The target is the odorant binding protein from Phlebotomus.

Target sequence: MSKAVEKGVTYEQFLQNAKSLRKTCQPKHKVSDELADQLGKKNFPEDKNLKCYVKCFLEMAQTMKRGKINVEAAIRQIDILVPEHLRNDYKATVQACKDSFKGIKDNCEASYIFLKCSAEQNPSYEFP

Starting minibinder: MSESESEKEKFEKIIKILFDLIHFFFDVEDEIEDIIDSYDENGEDFESFIKDIKAFLKFQFNIAKNLLQRLYELLQ

Predicted complex (target, then binder):
Amino acid sequence: MSKAVEKGVTYEQFLQNAKSLRKTCQPKHKVSDELADQLGKKNFPEDKNLKCYVKCFLEMAQTMKRGKINVEAAIRQIDILVPEHLRNDYKATVQACKDSFKGIKDNCEASYIFLKCSAEQNPSYEFP
Amino acid sequence: MSESESEKEKFEKIIKILFDLIHFFFDVEDEIEDIIDSYDENGEDFESFIKDIKAFLKFQFNIAKNLLQRLYELLQ
């Protein structure tokens, strides 16, 4: 069975992986469904638990670590986790947003700023 | 149409996925070290630490399984 070998992750797998990360991180940081849903609507309320939920999410996806982005590692994770037709948008977003959190010491805050930048820059932005 | 060029392209894909998998596991190791460091520094509850490690590993292993399946299919 060679179904997905050439194409990599499907769009359905991409969504399922994102939902799995939400299932892990949302209860850990005591984030309500209503609050977590705001991120998919491109709303970024000032809530400490929500910011740390985003940090958990991005660290689990290995996109961001200790409030920083290793661009090469993030590009590899995009090749692994993002369906081919969306990859260019996600890669361009990492480049555009890699310095959006410069000078921010709090890792939850840094992660939140990066995601907010991503929502602004990525035409294929989704956060289920 | 060259069979050796088609086989070369297939082999290059195998090597890319293999190296992606190797780098992926190095990144997994680095994150596990951070989780361990956090547990040691904060004196966190052992049950919470194990829960965090299990959740992290389950997600990563699901991704690794997909990559390994792709490698296996290419080697057929």
């Amino acid at each position: 069975m060679s179904k997905a070998v050439e194409k990599g992750v499907t769009y359905e797998q991409f969504l399922q992986n994102a939902k799995s990360l939400r299932k892990t991180c949302q209860p850990k940081h005591k984030v309500s469904d209503e609050l977590a849903d705001q991120l998919g609507k491109k709303n970024f309320p000032e809530d400490k638990n929500l910011k740390c939920y985003v940090k958990c999410f991005l660290e689990m996806a290995q996109t961001m670590k200790r409030g920083k982005i290793n661009v090469e590692a993030a590009i590899r994770q995009i090749d692994i986790l993002v369906p081919e037709h969306l990859r260019n948008d996600y890669k361009a977003t990492v480049q555009a947003c890699k310095d959006s959190f410069k000078g921010i010491k709090d890792n939850c805050e840094a992660s939140y700023i990066f995601l907010k930048c991503s929502a602004e820059q990525n035409p294929s932005y989704e956060f289920p | 149409m060259s069979e050796s060029e088609s086989e070369k392209e297939k082999f290059e894909k195998i090597i890319k996925i293999l190296f992606d998998l190797i780098h992926f596991f190095f990144d997994v190791e680095d994150e596990i070290e951070d989780i361990i460091d956090s547990y040691d520094e904060n004196g966190e509850d052992f049950e919470s630490f194990i829960k965090d490690i299990k959740a992290f590993l389950k997600f990563q292993f699901n991704i690794a399984k997909n990559l390994l399946q792709r490698l296996y299919e290419l080697l057929q």

All structures and effects below are computed, and none has been confirmed by experiment.

The first mutant, D20Y in the binder's helix 1, is predicted to improve binding. The aspartate only grazes target R76 and I80, whereas tyrosine lies against R76, D79 and I80 and hydrogen bonds to D79. Covering this patch and removing a negative charge near D79 probably both help. This becomes the template.

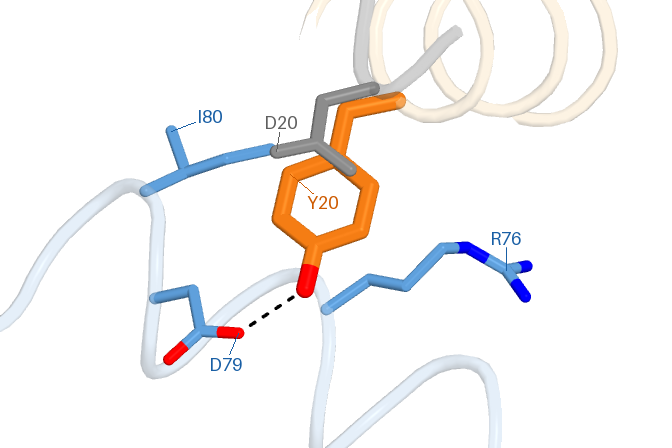
D20Y beside target R76, D79 and I80, with the old side chain gray, the new one orange and target residues blue. Dashes in these pictures mark polar contacts in a single prediction; the text goes by what most predictions agree on, which may be fewer bonds.

F19H+D27E+L67W is predicted to bind more weakly. Position 19 has no steady contact either way. In helix 1, E27 trades a salt bridge with target R76 for one with K65, and in helix 2, W67 keeps target I80 and reaches G8. Binder Y20 also loses R76, so poorer coverage of that arginine may be the cost.

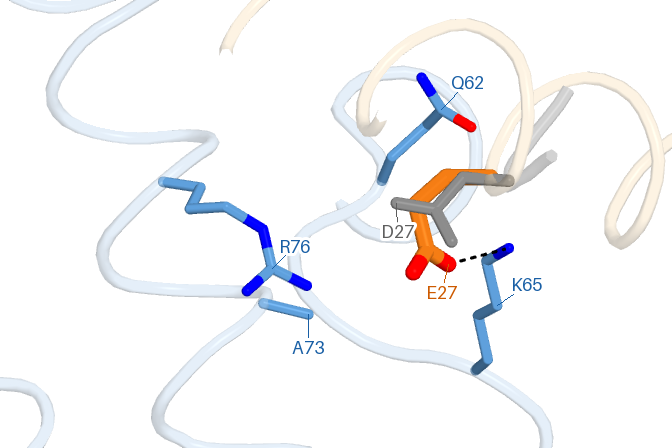
D27E with target Q62, K65, A73 and R76.

With M1N, predicted binding is essentially unchanged. Neither residue at the binder's N-terminus holds a steady contact with the target, and the template stays D20Y.

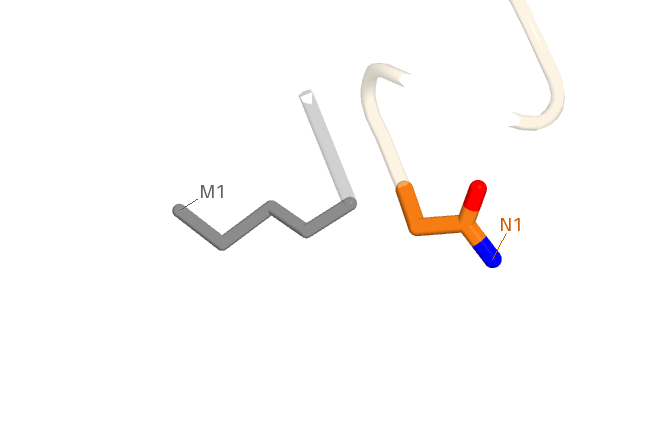
M1N, with no target residue close enough to draw.

D52W+I63H+L74I, all in helix 2, is expected to be a much weaker binder. The model cannot place it reliably, so only the old contacts offer clues. Tryptophan cannot replace D52's salt bridge with target K28, and histidine puts a polar ring where I63 meets target L81. Either could matter, while L74 has no steady contact to lose.

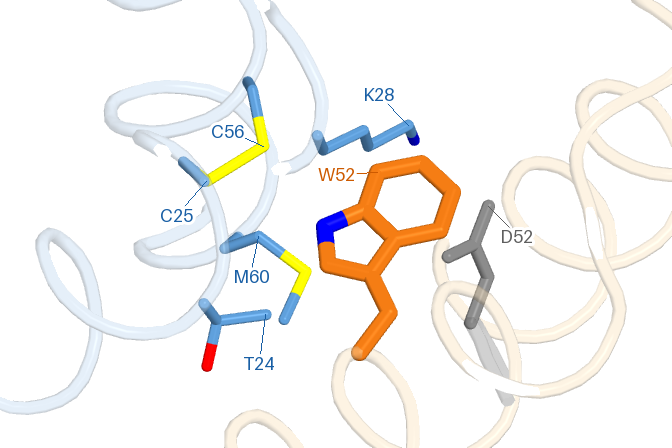
D52W with target T24, C25, K28, C56 and M60.

K13H+F59M+L67T is predicted to impair binding severely, again without a trustworthy pose. In the template, K13 has no steady partner, but F59 rests on target N17, L21 and M60, and L67 on I80. Losing the aromatic ring and shortening the leucine plausibly strips away nonpolar contact.

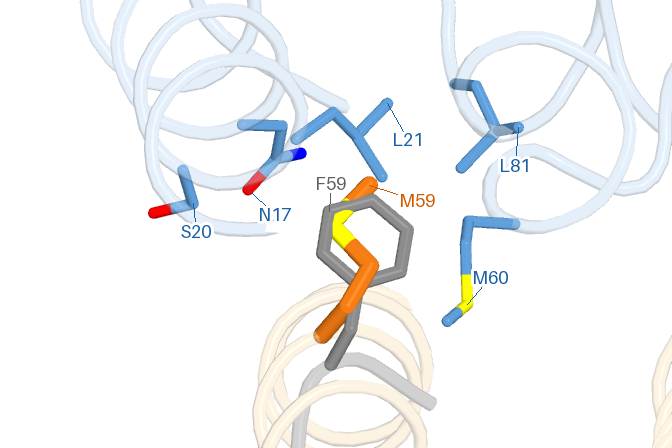
F59M with target N17, S20, L21, M60 and L81.

Y20H+Q60R+E73Y is a far poorer predicted binder. H20 still touches target D79 and I80 but loses R76 and the hydrogen bond to D79. R60 keeps a hydrogen bond to target Q62 and adds Q77, but gives up the one to the M60 backbone. Y73's new contact with target E6 apparently cannot make up for these losses.

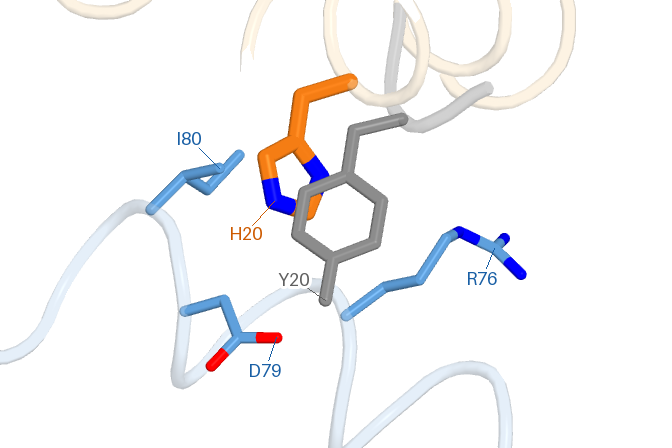
Y20H with target R76, D79 and I80.

F24A alone sharply reduces predicted binding. In this template the helix 1 phenylalanine only brushes target Q62, Q77 and I80, so its direct contacts hardly explain the drop. With alanine, binder V28 and Q60 lose hydrogen bonds to target Q62 and the M60 backbone, respectively. The ring may fill space that keeps both helices seated.

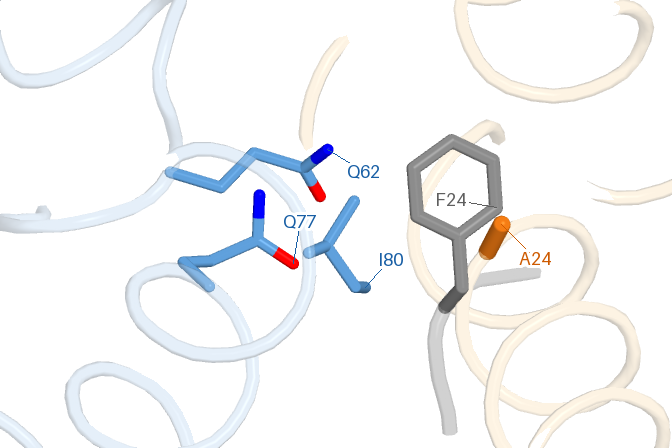
F24A with target Q62, Q77 and I80.

M1N+K16H+Y20L is predicted to bind more tightly and becomes the template. H16 hydrogen bonds to target D79, which K16 was only skimming. L20 covers R76, D79 and I80 as tyrosine did, without the hydrogen bond, and binder F24 settles onto I80. The helix 1 pair seems to divide the polar and nonpolar jobs between them. M1N was neutral alone, but the other two changes cannot be separated.

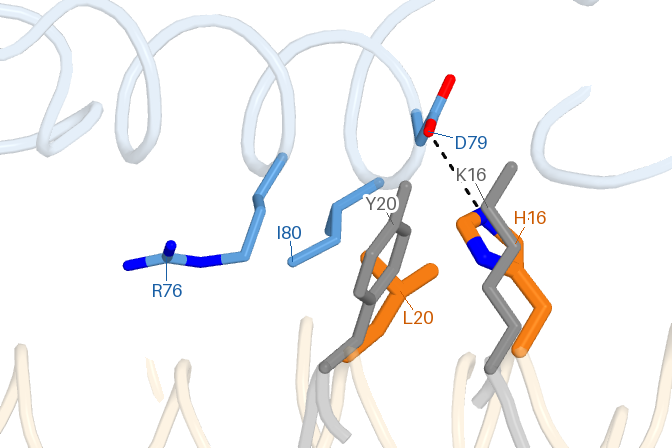
Y20L and K16H with target R76, D79 and I80.

For K13L+L67E+R70Y, predicted binding is reduced. Position 13 remains without a steady partner, and Y70 keeps arginine's contact with target G8 while adding K7. E67, however, scarcely reaches target I80, which leucine sat against. A carboxylate suits that nonpolar surface poorly, making it the likeliest cause.

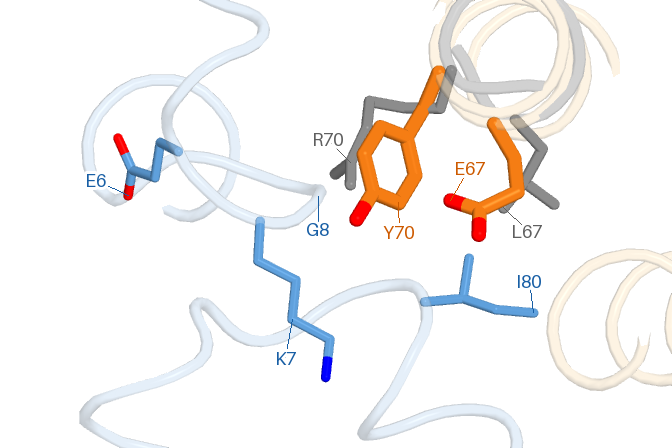
R70Y and L67E with target E6, K7, G8 and I80.

F24H+D27E+L67F is predicted to impair binding greatly, and its pose is too uncertain to read. It alters F24 and L67, which both lean on target I80, along with D27, which pairs with target R76. The sensitivity already seen at position 24 makes the histidine a suspect.

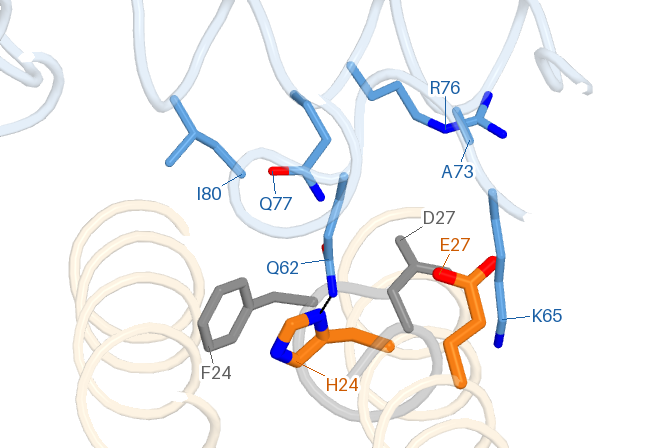
D27E and F24H with target Q62, K65, A73, R76, Q77 and I80.

L20Y+D30E+D34W is expected to be a far weaker binder, also with no dependable pose. Tyrosine worked at position 20 earlier, though beside K16 rather than H16. In the template, D30 forms salt bridges with target K65 and R66, and D34 with R66. Lengthening one acid and replacing the other with a bulky neutral ring may disrupt the pairing with this basic loop.

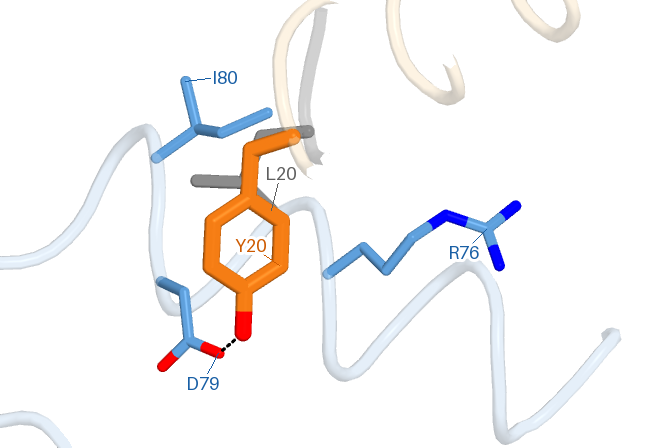
L20Y with target R76, D79 and I80.

K13R+D52E+N66Q is a better predicted binder and takes over as the template. Where lysine had no steady partner, R13 forms salt bridges with target E6 and E84, as its broad guanidinium group is well suited to do. In helix 2, E52 preserves the salt bridge with target K28, and Q66 reaches target N17 for a hydrogen bond that the shorter asparagine lacked. Any of these could contribute.

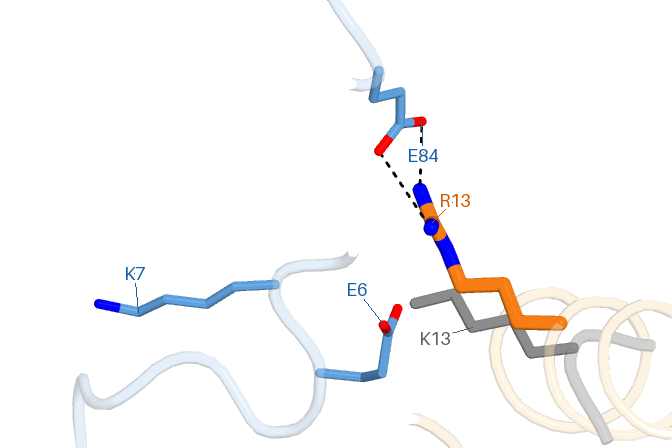
K13R with target E6, K7 and E84.

H23L+I32V+A55D leaves predicted binding about the same and is not kept. L23 rests on target R76 as histidine did, position 32 has no steady contact, and D55 moves up against target T24. Binder R13 loses its salt bridges while E9 and E12 pick up contacts near the target's N-terminus, so gains and losses may cancel.

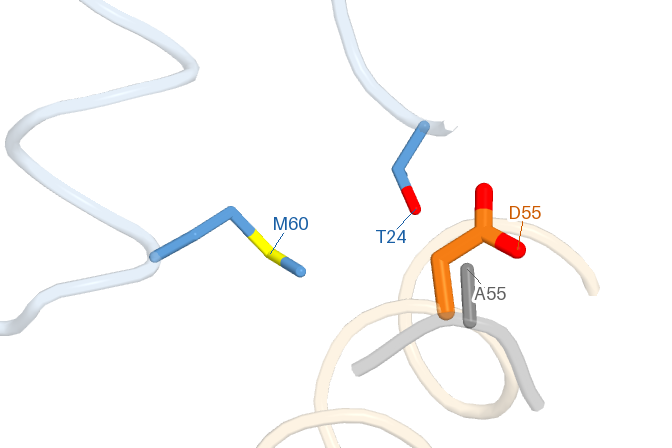
A55D with target T24 and M60.

Predicted binding is also little changed by I63V, so the template keeps isoleucine. Valine holds on to target L81 but loses N17, suggesting that a smaller branched hydrophobe is enough here. R13's salt bridges again disappear with no clear cost, which argues against their being essential.

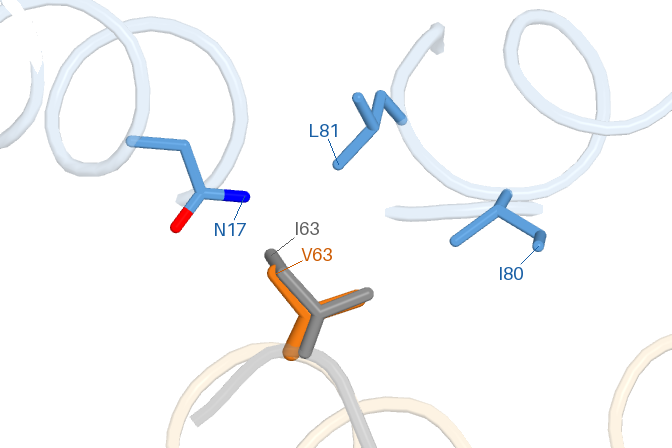
I63V with target N17, I80 and L81.

V28A+F59H+E73L is predicted to bind much more weakly. Positions 28 and 73 make only glancing contact before and after. H59 retains target L21 and M60 but loses N17 and S20, and binder Q60 loses its hydrogen bond to the M60 backbone. A smaller, polar ring on this largely nonpolar patch is the most plausible cause.

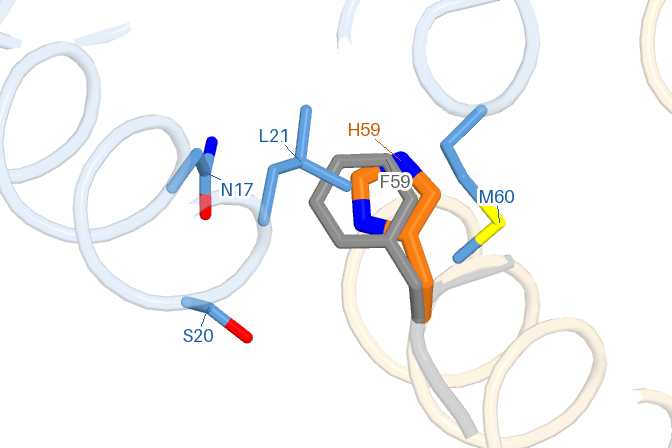
F59H with target N17, S20, L21 and M60.

F24D is a much poorer predicted binder. Aspartate still touches target I80, but it puts a charge where the phenyl ring was, and binder H16 loses its hydrogen bond to target D79. Together with F24A, this suggests that the position needs nonpolar bulk, and that contact alone is not enough.

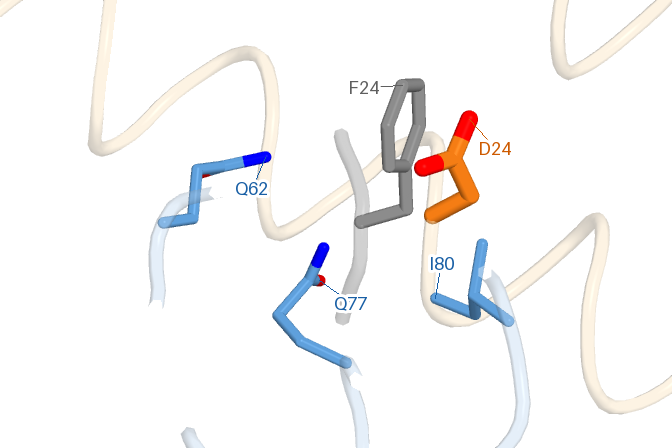
F24D with target Q62, Q77 and I80.

The best design is therefore M1N+K13R+K16H+Y20L+D52E+N66Q built on D20Y, leaving leucine at position 20. It has a confidently modelled interface and is predicted to bind much more tightly than the starting minibinder.

Final sequence: NSESESEKEKFERIIHILFLLIHFFFDVEDEIEDIIDSYDENGEDFESFIKEIKAFLKFQFNIAKQLLQRLYELLQ

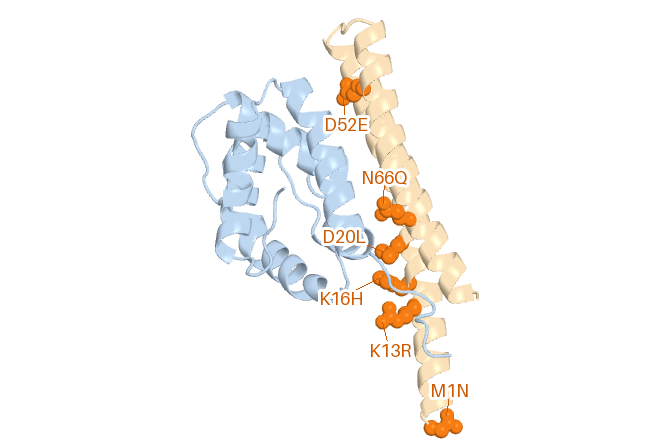
The final complex, with the target pale blue, the binder pale orange and side chains that differ from the start as orange spheres.

For this target, the predictions favor a nonpolar center with matched polar residues around it. Binder F24 and L67 cover target I80, leucine or tyrosine at 20 spans R76, D79 and I80, F59 and F56 cover the M60 area, and isoleucine or valine at 63 meets L81. The evidence is firmest at positions 20 and 24, where changes were tested alone.

Around that center, the best design places acids at 27, 34 and 52 against target R76, the K65/R66 loop and K28. It hydrogen bonds from H16 to target D79, from Q60 to the M60 backbone and from Q66 to N17. R13 faces target E6 and E84, though its salt bridges appear dispensable.

Above all, the predictions argue against a small or charged residue at 24. More tentatively, since these came in combinations, they disfavor replacing F59 or L67, putting histidine at 20 or 63, and swapping the acids at 34 or 52 for tryptophan.